# Nanobody design against an Aerophobetes nucleotidyl transferase domain

The target is a polymerase nucleotidyl transferase domain-containing protein from an Aerophobetes bacterium, and the sequence used may be just one domain of it. The site consists mainly of a helix with exposed hydrophobic side chains and a neighbouring strand.

Target sequence: MKKKNAISKYLTPNELKALDTLVAKINKMWRGAKFKLFGSKVTGRFDEESDIDVLVLLPCKVTREIENRIVDMVFYINLQFGANISALIFSDEEWNNSPVSVLPIHYFIEKEGISL

Starting nanobody (VHH): EVQLVESGGGLVQPGGSLRLSCTASGMISNIEGMGWYRQAPGNQRELAATITSSGETIYADSVKGRFTISRDKNTVYLQMNSLKPEDTAVYYCHLVLPLFRGALVNYWGQGTQVTVSS

Structure prediction before any mutation:
């Protein structure tokens, strides 16, 4: 997993630990997953209650069961660390090759997001 | 828009009981978790109790055995027994919904004051 010095400027040590825990858990289950931080934490328009928005790109098709499993991981990590992580989940193929690739959110995450 | 309506706070003597309730209304999908956090003056907001989509209950160690959380559809209840002065706080209803492609959103109530004082 990579960390960028830029993200440490906007996240507390506890938020970084929560995010690292999530990334490690997902990479253990889906080797080759990719992650981008986006939203208010990246743009600098955040406050104490701002979410940590992370795009999760899986190397496989995202089934409802996989999505639910990651949502549960995020929920329990948030409880454990007192964090506010929100994960947006796509397969890498979907993200790059489906109608979502022409949406404003895709443009902004690809323009402003920070690879983890 | 999702709205949370809380009730049940107040002033009680040590050893007393209170029951909090919170009802979520609006466009409610599958609830990932619902419960209460609490915040005493000068402290960070901390979990008191939550109940998950599967019905699992999770309590902070400081309230375990004294507080009981339950849920009926979009309403969550917190029965608080054997109250202590350290339970004095604003209690915030908390709702977690999964939305588009797994994104989580948190909703918070306005808070209800619980004061335990002799």
């Amino acid at each position: 997993m990579k960390k960028k010095n830029a993200i440490s400027k906007y996240l507390t040590p506890n938020e970084l630990k929560a995010l690292d825990t999530l990334v490690a858990k997902i990479n253990k289950m889906w080797r080759g997953a990719k992650f981008k931080l986006f939203g208010s934490k990246v743009t600098g328009r955040f406050d104490e209650e701002s979410d940590i928005d992370v795009l999760v790109l899986l190397p496989c098709k995202v089934t409802r069961e996989i999505e639910n499993r990651i949502v549960d991981m995020v929920f329990y990590i948030n409880l454990q660390f007192g964090a506010n992580i929100s994960a947006l989940i796509f397969s890498d193929e979907e993200w790059n090759n489906s109608p979502v690739s022409v949406l404003p959110i895709h443009y902004f995450i690809e323009k402003e997001g920070i690879s983890l | 828009e999702v709205q949370l309506v809380e009730s049940g706070g107040g002033l009680v003597q040590p050893g007393g009981s209170l029951r909090l309730s919170c009802t979520a209304s609006g466009m409610i999908s599958n609830i990932e978790g619902m419960g209460w956090y609490r915040q005493a003056p000068g402290n960070q907001r901390e979990l008191a109790a939550t109940i998950t989509s599967s019905g699992e209950t999770i309590y902070a160690d400081s309230v375990k055995g004294r507080f009981t959380i339950s849920r009926d559809k979009n309403t969550v209840y917190l029965q608080m027994n054997s109250l202590k002065p350290e339970d004095t706080a604003v209690y915030y209803c908390h709702l977690v919904l999964p939305l588009f492609r797994g994104a989580l959103v948190n909703y918070w109530g306005q808070g209800t004051q619980v004061t335990v004082s002799s």

Numbering is sequential along each chain, rather than following an antibody scheme. All structures and binding effects here are computed, and none is measured.

In the starting design, the binder's CDR1 and CDR2 lie against the target helix, around Val71, Phe75, Tyr76 and Leu79. CDR3 touches the same helix and follows the target strand from Ser86 to Phe90. Each mutant is built on, and compared with, the best design so far, called the current lead.

## 1. R101W and G102Q

Under R101W and G102Q, the interface is predicted to become much weaker. In CDR3, Arg101 normally rests on target Leu88 and Phe90, hydrogen-bonds to the Ile89 backbone and forms a salt bridge with Glu94. Tryptophan cannot supply that charge, and glutamine adds bulk at Gly102. The mutant has no reliable pose, and the two effects cannot be separated.

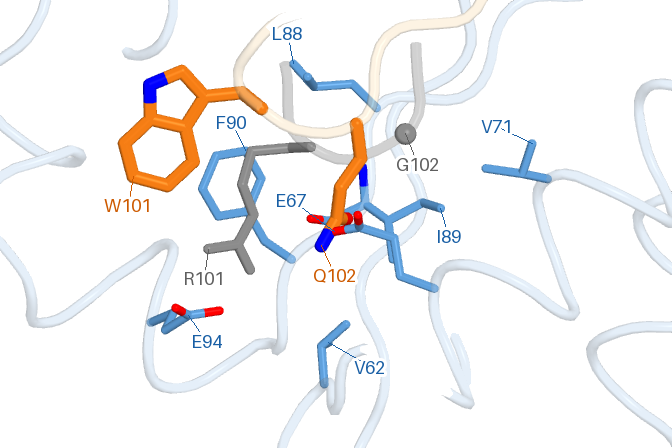
R101W and G102Q overlaid on the earlier pose near target Ile89 and Glu94, with old side chains gray, new ones orange and target residues blue. The close-ups each come from a single predicted structure, whose polar contacts are dashed; the text follows the consensus of the predictions, so the two can differ.

## 2. N30Y

The N30Y mutant is predicted to bind more weakly than the current lead. Neither residue at this CDR1 position touches the target consistently. Elsewhere, binder Phe100 and Leu104 lose target Phe90 and Phe75 respectively, while Asn106 and Trp108 gain contacts. Any effect appears indirect.

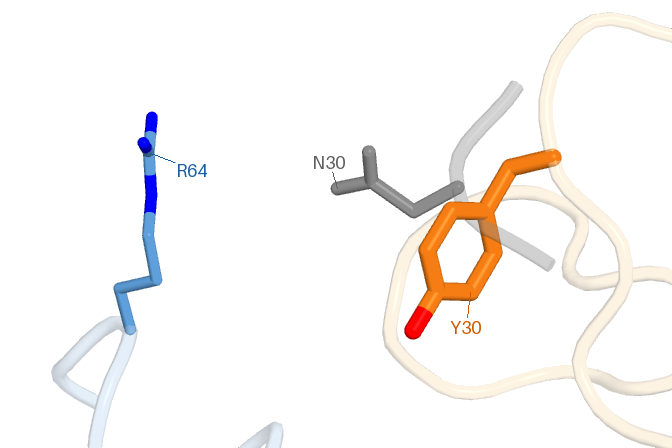
N30Y with target Arg64.

## 3. V96F

V96F is an affinity-reducing change in the prediction. CDR3's Val96 touches target Phe75, and phenylalanine also reaches Val71 and Val74. However, the pose shifts and binder Phe100 leaves target Leu88 and Phe90, suggesting that the ring fits only by displacing the loop.

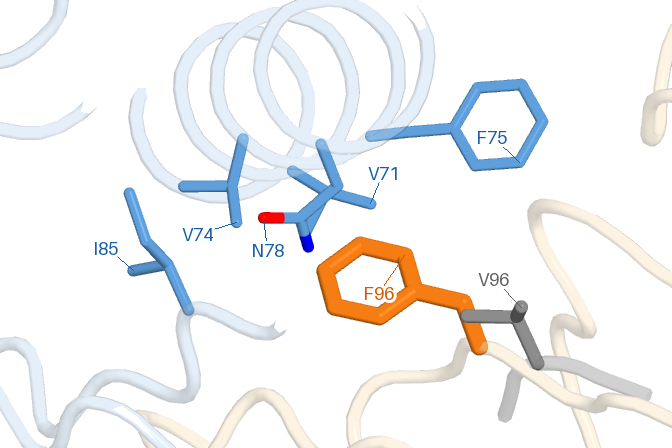
V96F with target Val71, Val74 and Phe75.

## 4. T57P, I58V and P98R

Introducing T57P, I58V and P98R raises predicted affinity. In CDR3, Pro98 only grazes target Val71, whereas arginine lies against it, forms a salt bridge with Glu67 and hydrogen-bonds to Asn68, despite target Arg64 nearby. In CDR2, position 58 trades target Tyr76 for Leu79, and position 57 still makes no lasting contact. Arginine is a plausible contributor, though it is not isolated. All three mutations carry forward.

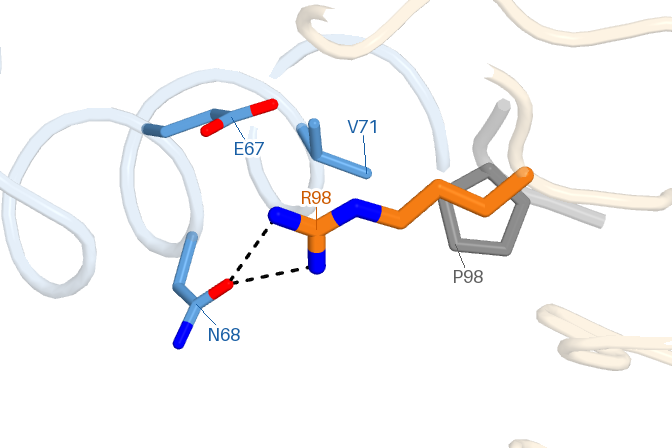
P98R with target Glu67, Asn68 and Val71.

## 5. R98Y and G102M

With R98Y and G102M, the modelled interface becomes much weaker, and no dependable pose emerges. Tyrosine cannot reproduce Arg98's salt bridge to target Glu67. Methionine may crowd the turn at Gly102, whose backbone hydrogen-bonds to that same glutamate in the lead. Either could be responsible.

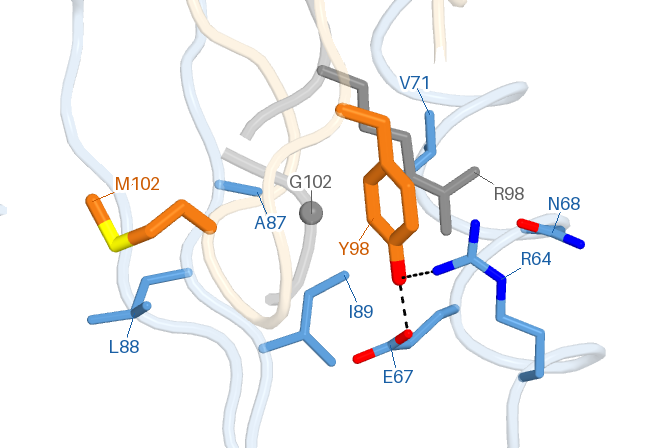
R98Y and G102M with target Glu67, Asn68 and Ile89.

## 6. F100W

The F100W mutant is expected to bind more strongly than the current lead. Binder Phe100 now only brushes target Leu88, while tryptophan settles against both Leu88 and Phe90. The larger ring probably covers this hydrophobic patch better. This mutant becomes the lead.

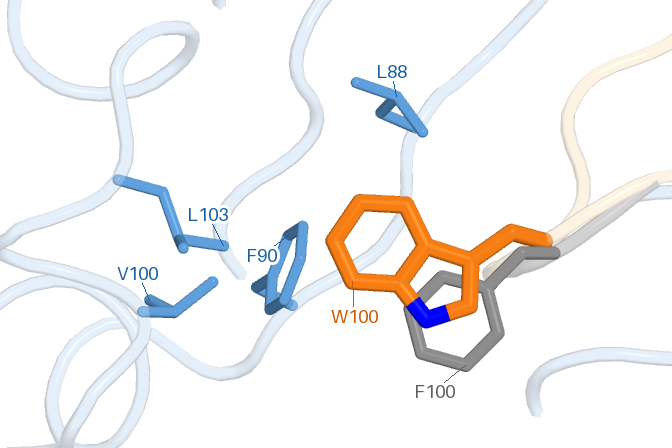
F100W with target Leu88 and Phe90.

## 7. G33Y

G33Y is predicted to be a strongly affinity-reducing change. CDR1's Gly33 sits just within reach of target Phe75. Tyrosine contacts that ring, but binder Glu32 loses it, Thr50 moves off target Leu79, and Glu56 loses its hydrogen bond to target Tyr76. The added bulk seems to dislodge its neighbours.

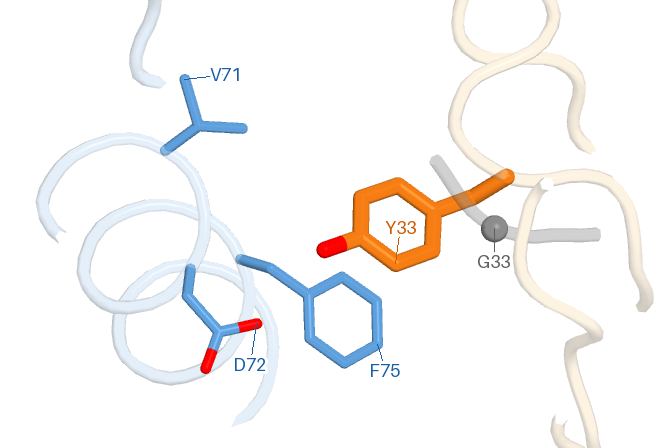
G33Y with target Val71, Asp72 and Phe75.

## 8. T50N and R98Q

Introducing T50N and R98Q lowers predicted affinity. In CDR2, Asn50 keeps threonine's contact with target Leu79 and adds Phe75. Gln98 still touches target Val71, but has only a hydrogen bond to Glu67 in place of the salt bridge, and none to Asn68. Losing the charge may matter, although T50N could contribute.

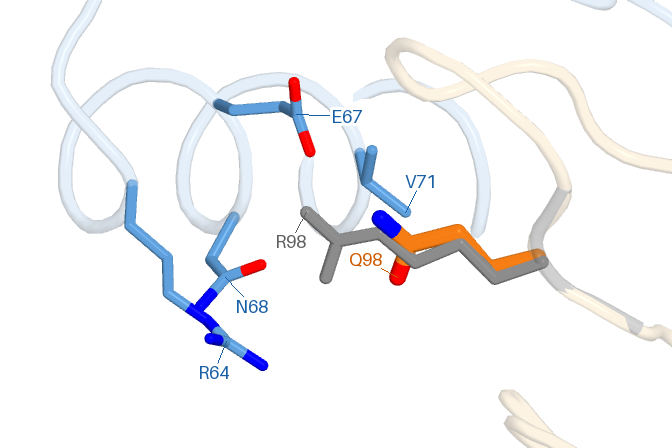
R98Q with target Glu67, Asn68 and Val71.

## 9. T52R, R101L and L104I

Under T52R, R101L and L104I, the computed interface becomes far weaker. CDR2's Arg52 keeps target Phe75 and adds Tyr76 and a salt bridge with Asp72. CDR3's Ile104 touches more of the helix and strand than leucine, but drops the hydrogen bond to target Ser86. Leu101 retains only target Phe90, giving up Leu88, the Ile89 backbone bond and the Glu94 salt bridge. These losses plausibly outweigh the gains.

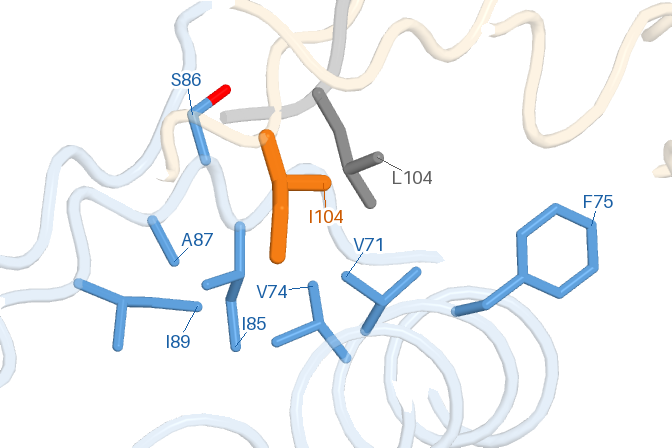
L104I with target Val71, Val74, Ala87 and Ile89.

## 10. G33P

The G33P mutant is predicted to bind much more weakly than the current lead. Proline presses on target Phe75, while binder Glu32 and Val96 both lose that contact. As with tyrosine, the position may need glycine's small size or backbone freedom.

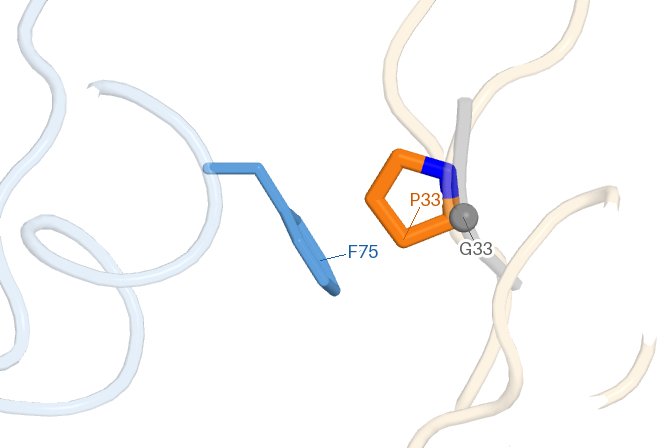
G33P with target Phe75.

## 11. G33N and R98I

Together, G33N and R98I sharply reduce modelled affinity. Asn33 meets target Phe75, and binder Val96 again loses it. Ile98 keeps target Val71 but cannot make arginine's polar bonds to Glu67 and Asn68. Both echo earlier losses, so neither alone can be blamed.

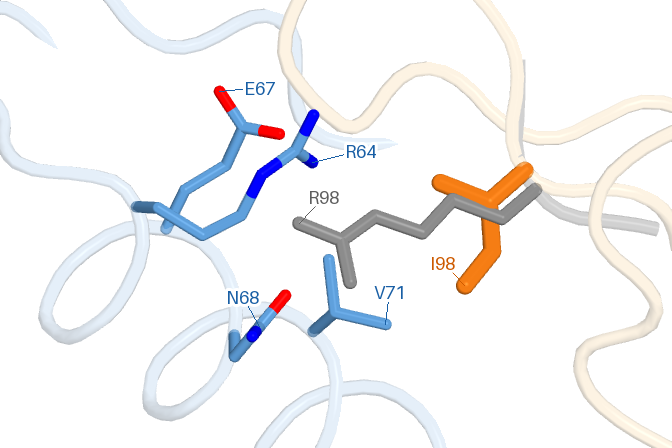
R98I with target Glu67, Asn68 and Val71.

## 12. G102N

Introducing G102N greatly lowers predicted affinity and leaves the pose unresolved. Gly102 lies close to target Glu67, Val71, Ala87 and Ile89, between helix and strand. Tight space or a turn that needs glycine would fit this result and the earlier glutamine and methionine mutants.

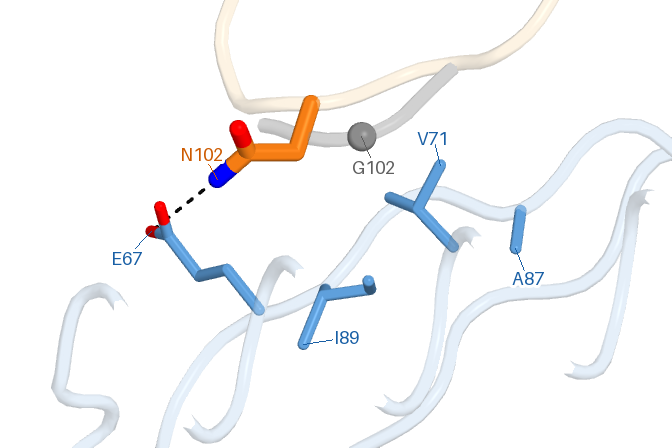
G102N with target Glu67, Val71, Ala87 and Ile89.

## 13. L104Y

Under L104Y, the interface is expected to weaken greatly. Tyrosine preserves Leu104's contact with target Val74 and its backbone bond to Ser86, and adds contacts with Val71 and Phe75. Binder Val96 loses target Phe75, which hints at crowding, but the contacts do not explain so large a drop.

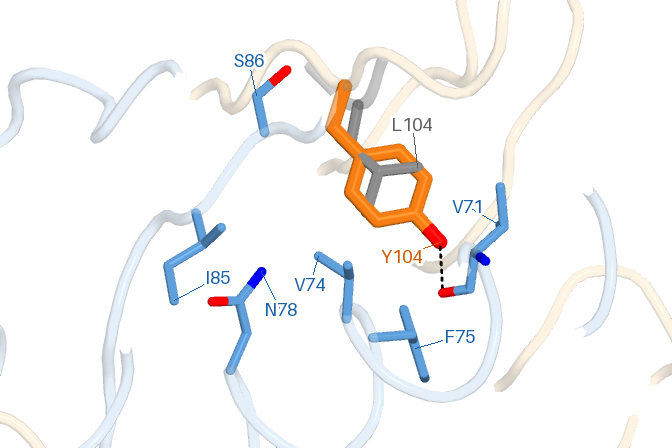
L104Y with target Val71, Val74, Phe75 and Ser86.

## 14. T50R and V58L

The T50R and V58L mutant is predicted to bind far more weakly than the current lead. Leu58 keeps valine's contact with target Leu79, but Arg50 abandons Leu79 for Phase75's ring. Binder Glu32 loses target Phe75, and Glu56 its bond to Tyr76. A long, charged side chain may suit this hydrophobic face poorly, though its effect is not isolated.

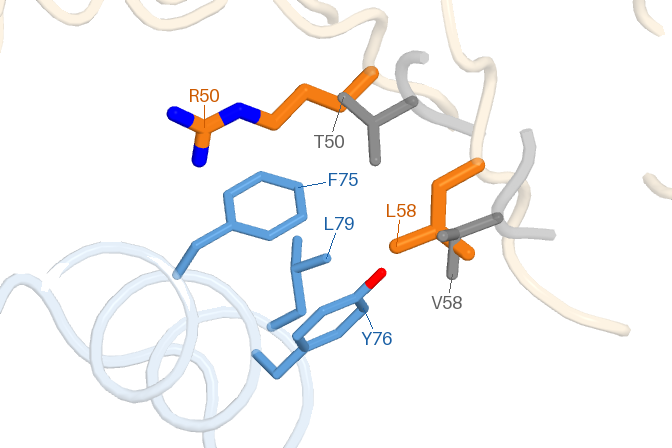
T50R and V58L with target Phe75, Tyr76 and Leu79.

## 15. R98A and L104D

R98A with L104D is a strongly affinity-reducing change in the model, with no trustworthy pose. Alanine removes the side chain that pairs with target Glu67 and Asn68. Aspartate would put a charge against hydrophobic target Val74, where leucine sits. Both are plausible costs.

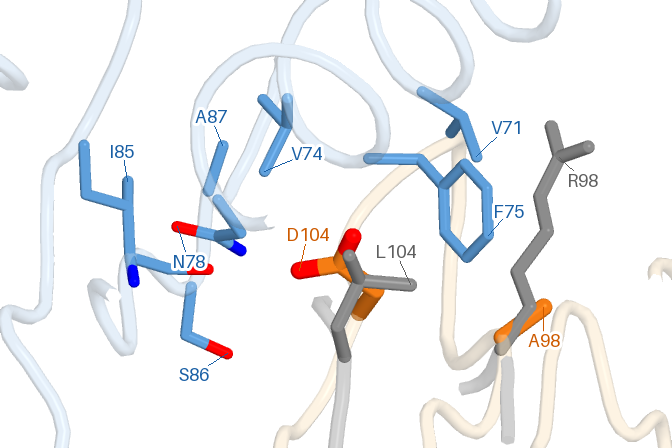
L104D and R98A with target Val71, Val74 and Ser86.

## 16. R101T

Introducing R101T lowers predicted affinity sharply, and the binder finds no convincing pose. Threonine is uncharged and probably too short to lie across target Leu88 and Phe90 or reach Glu94. This single mutation supports the suspicion raised by tryptophan and leucine that arginine matters here.

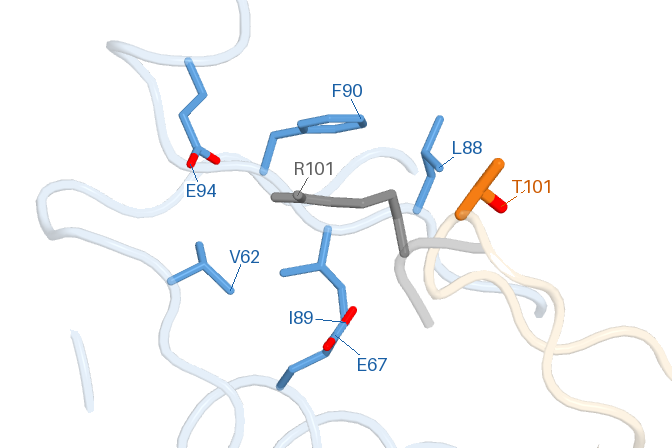
R101T with target Leu88, Ile89, Phe90 and Glu94.

## 17. E32Q and T52D

Under E32Q and T52D, the predicted interface becomes stronger. CDR1's Glu32 holds a negative charge near target Asp72. Glutamine replaces that likely repulsion with a hydrogen bond and keeps the contacts with Val71 and Phe75. Asp52 stays on target Phe75 and hydrogen-bonds to Tyr76, whose bond to binder Glu56 disappears. Binder Val58 also gains contact with Tyr76. The mutations share the credit, and both are kept.

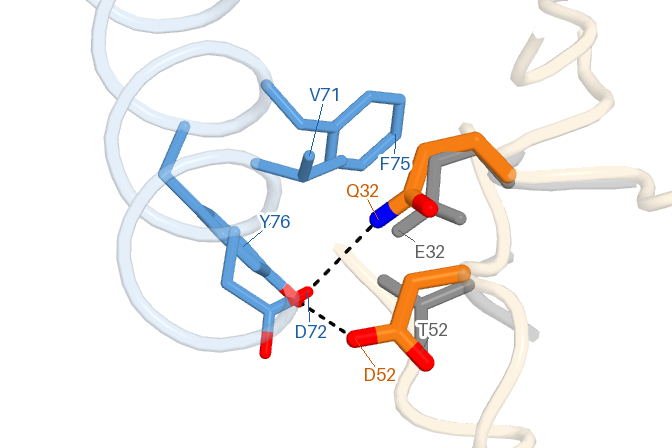
E32Q and T52D with target Asp72, Phe75 and Tyr76.

## The final design

The best design overall carries E32Q, T52D, T57P, I58V, P98R and F100W. It is predicted to bind far more strongly than the starting nanobody, with a confidently modelled interface.

Final sequence: EVQLVESGGGLVQPGGSLRLSCTASGMISNIQGMGWYRQAPGNQRELAATIDSSGEPVYADSVKGRFTISRDKNTVYLQMNSLKPEDTAVYYCHLVLRLWRGALVNYWGQGTQVTVSS

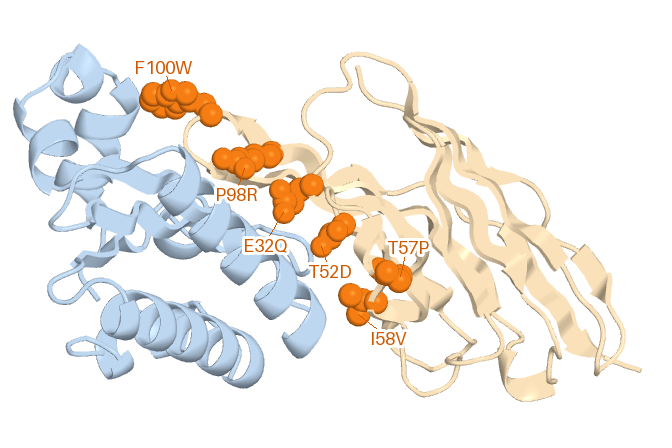
The final complex, with the target pale blue, the binder pale orange and side chains that differ from the start as orange spheres.

## What this target wants

In CDR3, the predictions favor long, positive side chains facing the target's glutamates: Arg98 for Glu67 and Arg101 for Glu94. They favor a large aromatic at binder position 100, where tryptophan finally rests on target Phe90 and Val100. The backbones of binder Arg101, Ala103 and Leu104 hold the target strand through hydrogen bonds.

Along the helix, they favor modest side chains at binder Thr50, Val58, Val96 and Leu104, covering target Val74, Phe75, Tyr76 and Leu79. Polar partners suit the edge, with neutral Gln32 facing target Asp72 and Asp52 facing target Tyr76.

They disfavor replacing binder Gly33, Gly102 or either of those arginines, and putting aromatic rings at positions 96 or 104. Extra contacts at one position often accompany weaker predicted binding when neighbouring residues lose their own.